Q: What is the starting design, and how does it sit on its target?

The target is a bacterial DUF6884 domain-containing protein: MKAHGGAGQDATGTGPPQSSSVFLVSCVSQKRSARSKARDLYISPWFVKAHGYIERTGMPWFILSAQYGLLEPDAEVEPYERTLNTMAVAQRREWARRVLEQLEPRLASVQQIVLLAGMRYREFLVPRLSAVCRVEVPLEGLGIGKQLHWFDIHAGVRP

The binder starts as this 74-residue miniprotein: MKLTREQRKLAAFFLMVIFEGEELNEEVIEKIVKKIAKRHGFSEKTTKEVKKLALRYRKDPEFAEELEEEFRSR

Predicted structure:
Amino acid sequence: MKAHGGAGQDATGTGPPQSSSVFLVSCVSQKRSARSKARDLYISPWFVKAHGYIERTGMPWFILSAQYGLLEPDAEVEPYERTLNTMAVAQRREWARRVLEQLEPRLASVQQIVLLAGMRYREFLVPRLSAVCRVEVPLEGLGIGKQLHWFDIHAGVRP
Amino acid sequence: MKLTREQRKLAAFFLMVIFEGEELNEEVIEKIVKKIAKRHGFSEKTTKEVKKLALRYRKDPEFAEELEEEFRSR
Repeated sequence: MKAHGGAGQDATGTGPPQSSSVFLVSCVSQKRSARSKARDLYISPWFVKAHGYIERTGMPWFILSAQYGLLEPDAEVEPYERTLNTMAVAQRREWARRVLEQLEPRLASVQQIVLLAGMRYREFLVPRLSAVCRVEVPLEGLGIGKQLHWFDIHAGVRP
Repeated sequence: MKLTREQRKLAAFFLMVIFEGEELNEEVIEKIVKKIAKRHGFSEKTTKEVKKLALRYRKDPEFAEELEEEFRSR
């Protein structure tokens, strides 16, 4: 199978874009120990596969950070230990509120959000984002092994 | 409900960002709607109409539920 994974160059030269989607991704696992670009901060096998998949799509994406909220992939950041997995419900709700405020100016032309994030990260985001656009959670219900397999399948064959 | 494309989009962003624990008095609602409208370049007419919708959202629980249901089914 041949991949038609261009960066969307045809849209800039031949007509308006067909649609726009944004990825939101979180990872709570191992991080580098030194300041780096956000996209390079997370070193787990899961994140490496997710990052590779996202980059093949050519679509814009952001990281959901327990420390910084909505994080640009190219932002230079210090490593951190904070995670939503240890936050109380009220703290997770407030975190989601901050993320939604940060997202709002970036969603003007977005038709779909693809969330690659665990339940604690997405539980208060999904209901609110659904008011603005379609929200997909392709890994929902899959255990970690099946999630890794999902990335492998889409890495070798376009969906 | 009969909303223009711009009105629908502004209303959707309003519903996305309102904070459940915050009191939604008229001043807060106006600030939220105006801020979003300015950021996205929505017209003054659109802003005015959505402000009316948002104020009704605050005062009429049945309307609020119907509005949320309409946007939830996207």

A: The model cannot place it on the target with any certainty. All structures and binding effects here are computed and would need experiments to confirm them. Each variant edits the binder and is compared with the reference, the best design so far.

Q: What happens with Lys9 to Arg and Met16 to Phe in helix 1, plus Arg39 to Pro in helix 2?

A: Predicted affinity falls. Proline may disrupt the helix, but neither design docks reliably and no edit can be singled out.

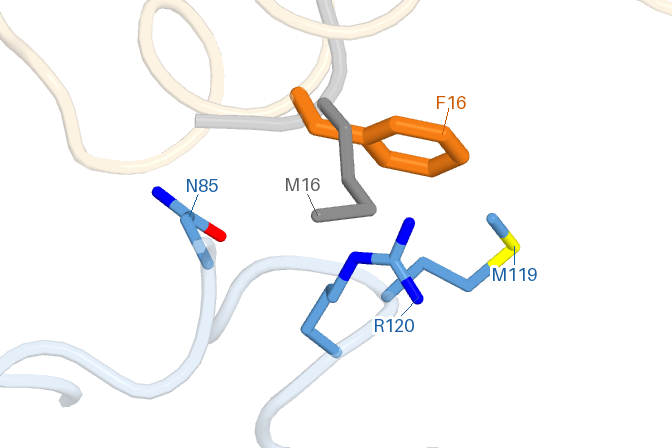
Met16 to Phe near target Asn85, Met119 and Arg120, with the old binder overlaid on the new pose (old side chain gray, new orange, target blue). Dashes in these pictures mark polar contacts in a single prediction; the text follows the consensus of the predictions, so the two can differ.

Q: And Met16 to Leu, His40 to Lys in helix 2, and Thr46 to Ser in helix 3?

A: This variant ranks lower. Its placement is also uncertain, so contacts offer no explanation.

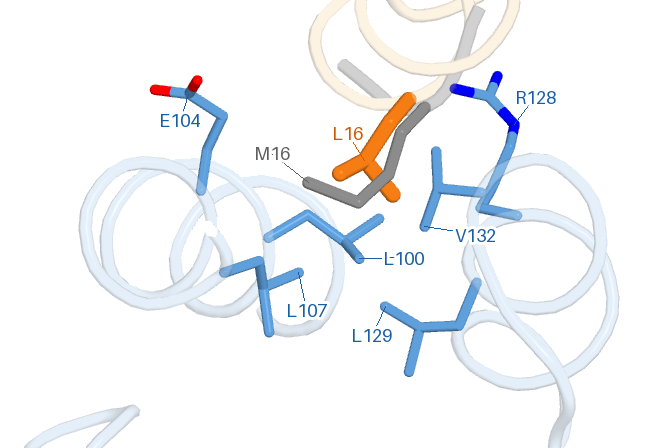
Met16 to Leu among target Leu100, Leu107, Leu129 and Val132.

Q: What about Arg39 to Phe alone?

A: It is less likely to bind, by the model. An aromatic ring replaces a positive charge, with no dependable pose to show why that matters.

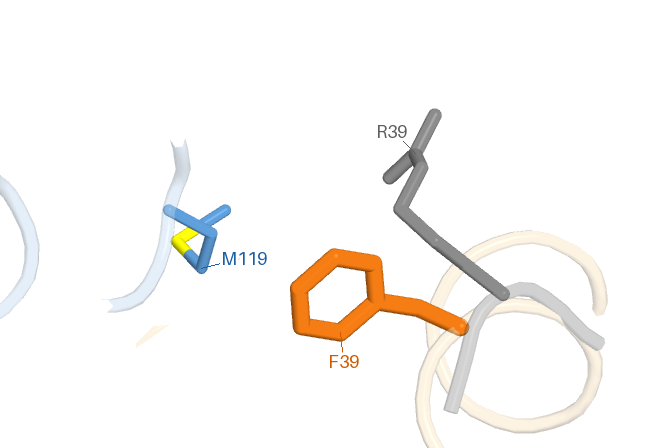
Arg39 to Phe near target Met119, with the old binder overlaid on the new pose.

Q: How does Lys9 to Glu fare?

A: Predicted affinity decreases. Reversing this charge leaves the docking unresolved, and the starting design remains the reference.

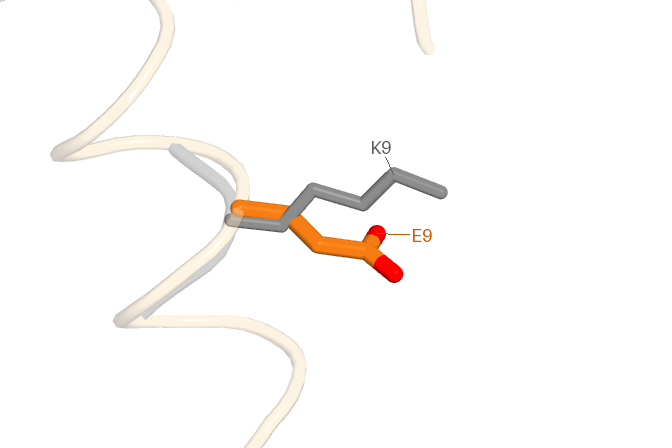
Lys9 to Glu, with the old binder overlaid on the new pose and no target residue close enough to draw.

Q: What does Ala12 to Gly do in helix 1?

A: The variant is expected to be a stronger binder and becomes the reference. A defined pose emerges, with Gly12 just grazing target Ala131 and Val132. Glycine usually destabilizes a helix, but losing the methyl group may let this one lie closer to the target.

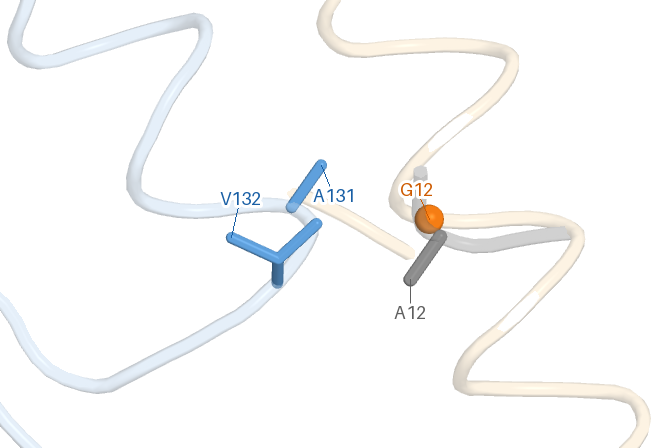
Ala12 to Gly beside target Ala131 and Val132.

Q: What about Leu15 to Glu in helix 1, Glu20 to Lys in the following loop, and His40 to Val?

A: Predicted affinity falls sharply, and the pose becomes uncertain. In the reference, Leu15 brushes target Arg128 and Ala131, and Glu20 grazes that same arginine. His40 hydrogen-bonds to target Glu104 and rests against Pro105 and Ala108. Valine's side chain cannot form such bonds, though the other edits may contribute.

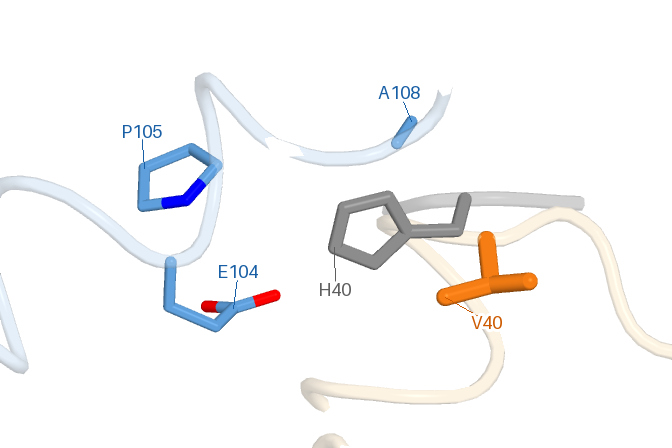
His40 to Val near target Glu104, Pro105 and Ala108, with the variant overlaid on the earlier pose.

Q: Suppose tyrosine goes in through Met16 to Tyr and the loop edits Phe19 to Tyr and Arg74 to Tyr?

A: The variant ranks far lower and has no reliable placement. Met16 normally nestles among target Leu100, Glu104, Leu107, Arg128, Leu129 and Val132. Phe19 leans on target Arg97, while Arg74 only skims target Ser130. A rigid, polar-tipped ring may fit methionine's largely hydrophobic pocket poorly, but that edit is not isolated.

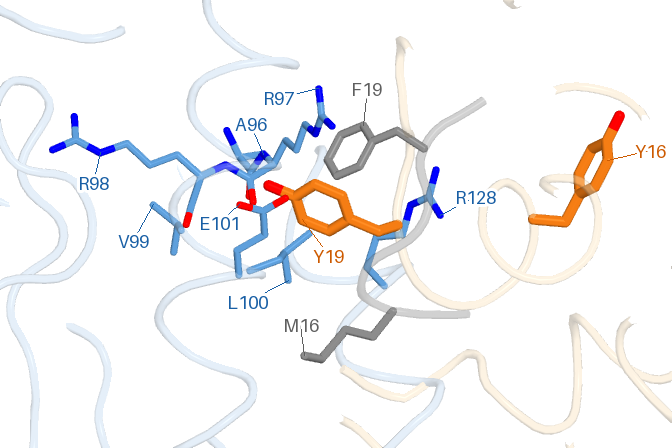
Met16 to Tyr and Phe19 to Tyr near target Arg97, Leu100 and Arg128, with the variant overlaid on the earlier pose.

Q: And Leu15 to Lys by itself?

A: A weaker binder is expected, and the docking loses definition. Leucine's light contact with target Arg128 and Ala131 suggests that lysine brings an unwelcome charge beside an arginine and a small nonpolar residue.

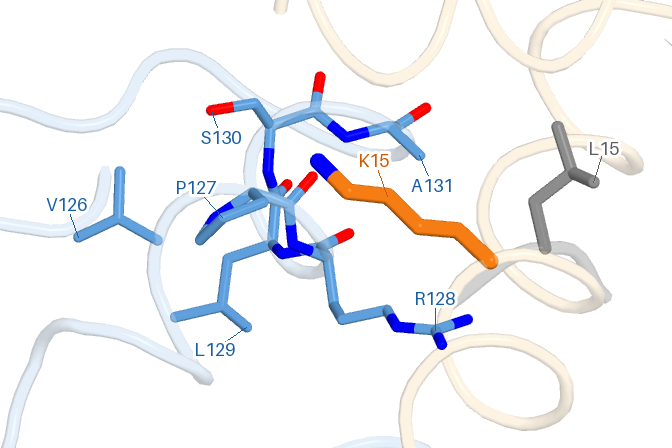
Leu15 to Lys near target Arg128 and Ala131, with the variant overlaid on the earlier pose.

Q: What comes of Val17 to Asn in helix 1, with Glu20 to Trp and Arg39 to His?

A: Binding is much less likely, by the model, and no clear pose survives. In the reference, Val17 lies against target Glu104, and Arg39 forms a salt bridge to that glutamate while touching Pro105. Shorter, mostly neutral histidine would probably lose the bridge. Tryptophan also adds bulk where Glu20 grazes target Arg128, so the cause could be shared.

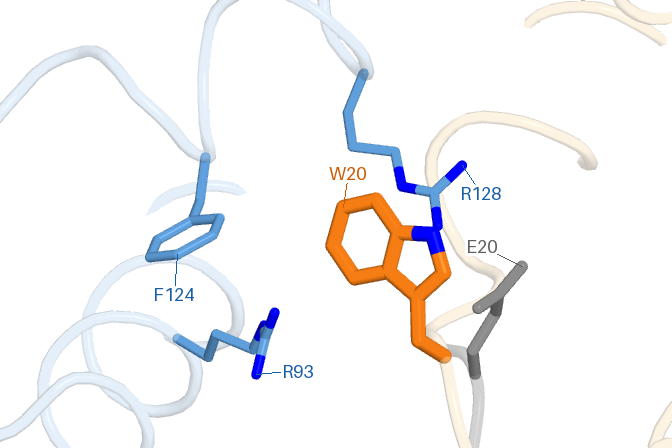
Glu20 to Trp near target Arg93, Phe124 and Arg128.

Q: What does Glu22 to Asp do in the loop after helix 1?

A: Predicted affinity rises, making this the reference. Both acids form a salt bridge with target Arg97, but binder Phe19 now also reaches target Ala96 and Arg128. The shorter side chain may draw the loop closer while keeping the charges paired.

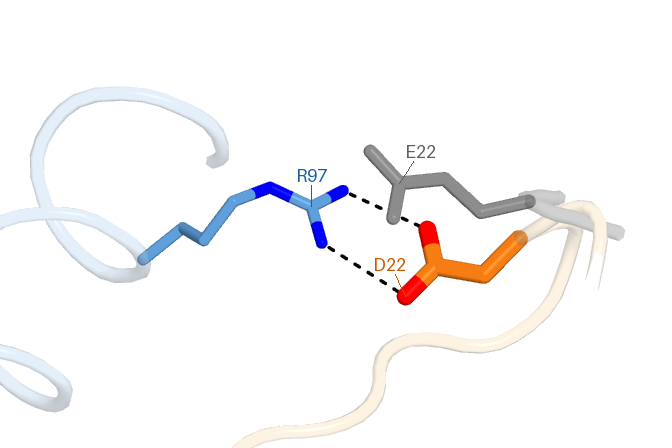
Glu22 to Asp beside target Arg97.

Q: How about Phe71 to Leu in helix 4?

A: The ranking is about the same, so the reference stays. Phenylalanine rests on target Ala131, whereas the smaller leucine only brushes it. The ring seems dispensable.

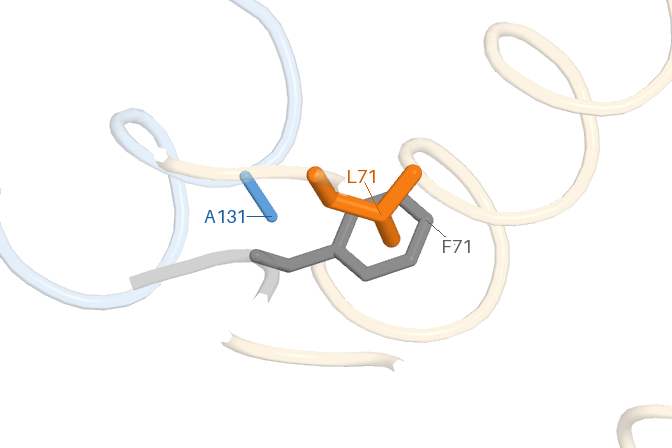
Phe71 to Leu beside target Ala131.

Q: And Phe19 to Gln, Glu20 to Asp and Arg39 to Leu together?

A: Predicted affinity decreases steeply, and the pose is no longer dependable. Phe19 in the reference lies against target Arg93, Ala96, Arg97, Leu100 and Arg128, a surface that polar glutamine would probably cover less well. Leucine cannot keep the salt bridge to target Glu104. Either loss could matter, and the shortened acid at position 20 cannot be judged separately.

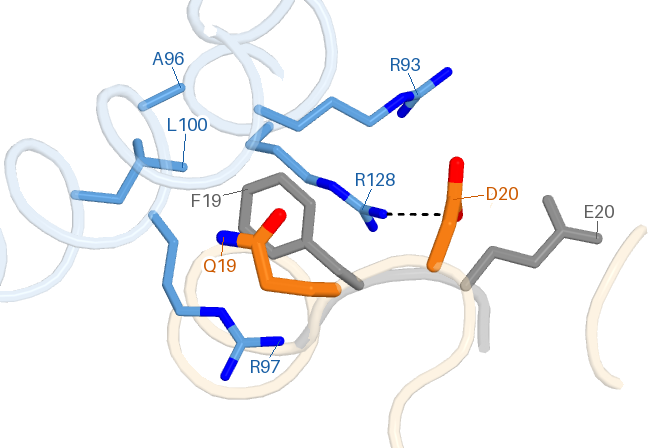
Phe19 to Gln and Glu20 to Asp near target Arg93, Arg97, Leu100 and Arg128.

Q: What about Glu20 to Pro alone?

A: Predicted affinity is essentially unchanged, and the edit is not kept. Proline grazes target Arg128 as glutamate does, suggesting the charge is unnecessary. Binder Arg74 gains hydrogen bonds to the backbone of target Ala131 and Val132, without evident benefit.

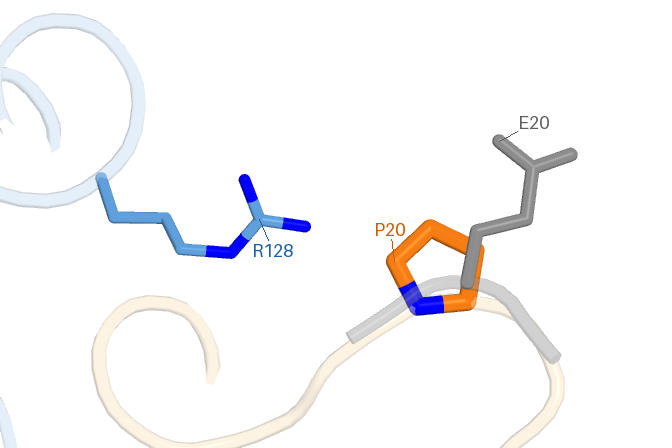
Glu20 to Pro beside target Arg128.

Q: What happens with Lys9 to Arg, Leu15 to Val and, in the loop, Ile18 to Thr?

A: This is expected to be a much stronger binder, and it becomes the reference. Where Lys9 simply rests on target Ala108, Arg9 hydrogen-bonds to the backbone of target Leu107, Ala108, Val110 and Val132. Arginine's branched tip suits such a cluster of carbonyl oxygens.

Val15 sits more snugly on target Ala131 than leucine does. Thr18 turns a glancing contact with target Arg128 into a hydrogen bond through its own backbone, while binder Phe19 leaves target Ala96. The credit belongs to the combination, and Arg9 also appears in an earlier, lower-ranking variant that still has Ala12.

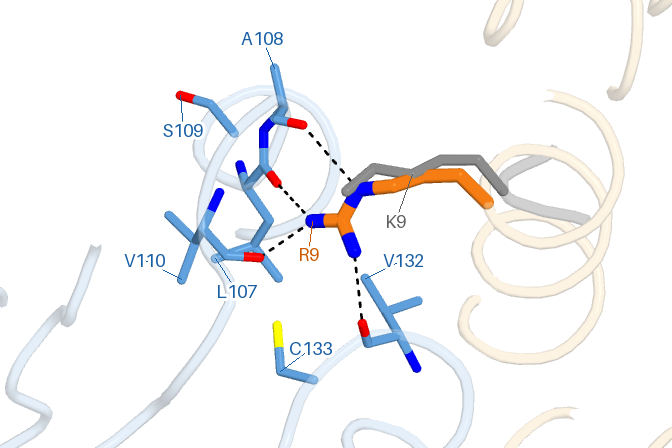
Lys9 to Arg near target Leu107, Ala108, Val110 and Val132.

Q: What about Arg5 to Ala, Gly12 to Ala and Met16 to Ile, all in helix 1?

A: The variant ranks much lower, and its placement turns uncertain. Arg5 has only a faint contact with target Gln111 to lose. The restored methyl at position 12 may crowd target Ala131 and Val132, and branched isoleucine may fit the methionine pocket badly, but these effects cannot be separated.

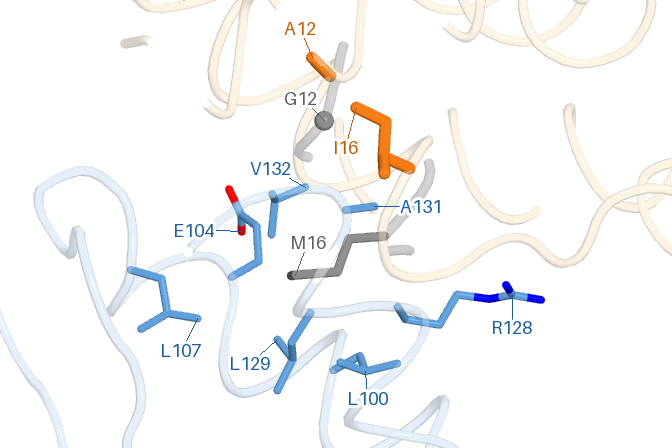
Met16 to Ile and Gly12 to Ala near target Leu100, Leu107, Ala131 and Val132.

Q: How do Glu20 to Pro and Phe71 to Leu fare alongside Glu68 to Val in helix 4?

A: Predicted affinity increases, and all three edits enter the reference. Their own contacts hardly change: Pro20 skims target Arg128, Leu71 rests on target Ala131, and position 68 makes no lasting contact. However, binder Arg72 now hydrogen-bonds to target Ser130 and the backbone of Pro127, perhaps because helix 4 shifts. The proline and leucine edits are each neutral on an earlier reference, but that does not establish Val68 as the cause.

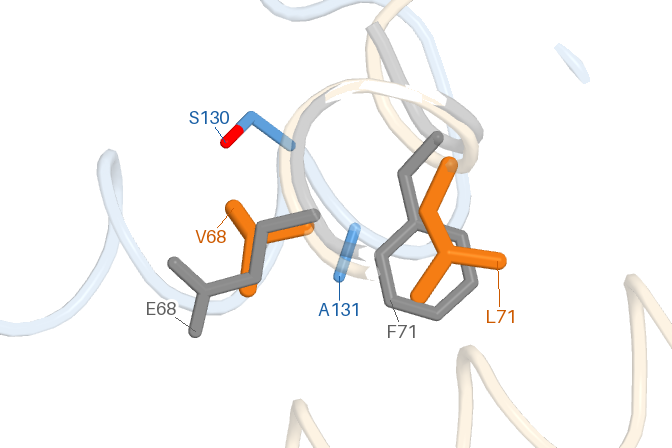
Phe71 to Leu and Glu68 to Val near target Ser130 and Ala131.

Q: And Met16 to Ala by itself?

A: Predicted affinity falls, so methionine stays. Alanine touches target Arg128 and hydrogen-bonds to it through the binder backbone, but no longer reaches target Leu100, Glu104, Leu107, Leu129 or Val132. Binder Arg72 gains contact with target Pro127 and loses its bond to Ser130. The emptied pocket is the likely cost.

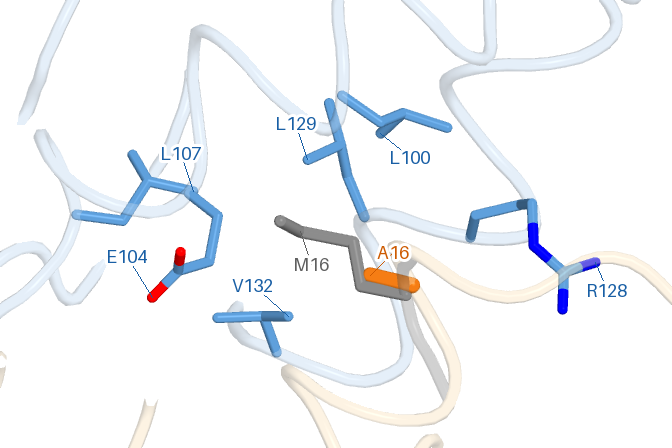
Met16 to Ala among target Leu100, Leu107, Arg128, Leu129 and Val132.

Q: Which design is best overall?

A: The one carrying Arg9, Gly12, Val15, Thr18, Pro20, Asp22, Val68 and Leu71. It ranks far above the start, and its predicted interface is well defined.

Its sequence is: MKLTREQRRLAGFFVMVTFPGDELNEEVIEKIVKKIAKRHGFSEKTTKEVKKLALRYRKDPEFAEELVEELRSR

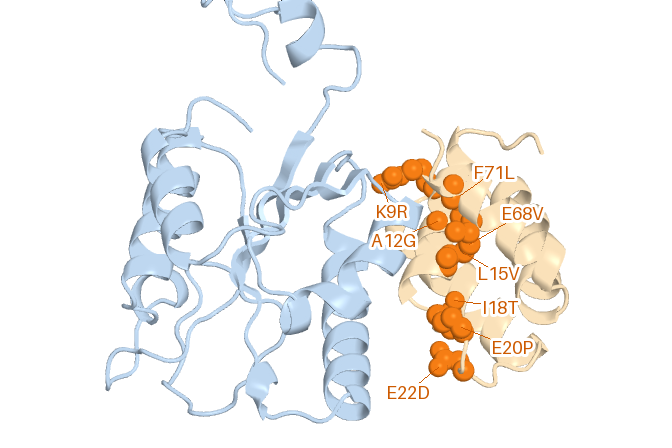
The final complex, with the target pale blue, the binder pale orange and side chains that differ from the start as orange spheres.

Q: What does this target want from a binder?

A: The predictions favor a helix lying close against the target helices that carry Leu100 and Arg128. On the binder, that means glycine at 12, a long, flexible hydrophobic side chain like methionine at 16, and Phe13 against target Leu107 and Val132. In the loop, Phe19 covers target Arg93, Arg97 and Leu100, and aspartate is preferred to glutamate at 22 for pairing with target Arg97.

Polar contacts surround this core. Binder Arg9 bonds to the target backbone, as a favored set with compact Val15 and Thr18. Binder Arg39 and His40 engage target Glu104, and binder Arg72 reaches target Pro127 and Ser130. Binder positions 20 and 71 tolerate some change.

The predictions argue against alanine at 12 or 16 and lysine at 15. Replacing Phe19, Arg39 or His40 also looks risky, although that evidence comes from combined edits or uncertain poses.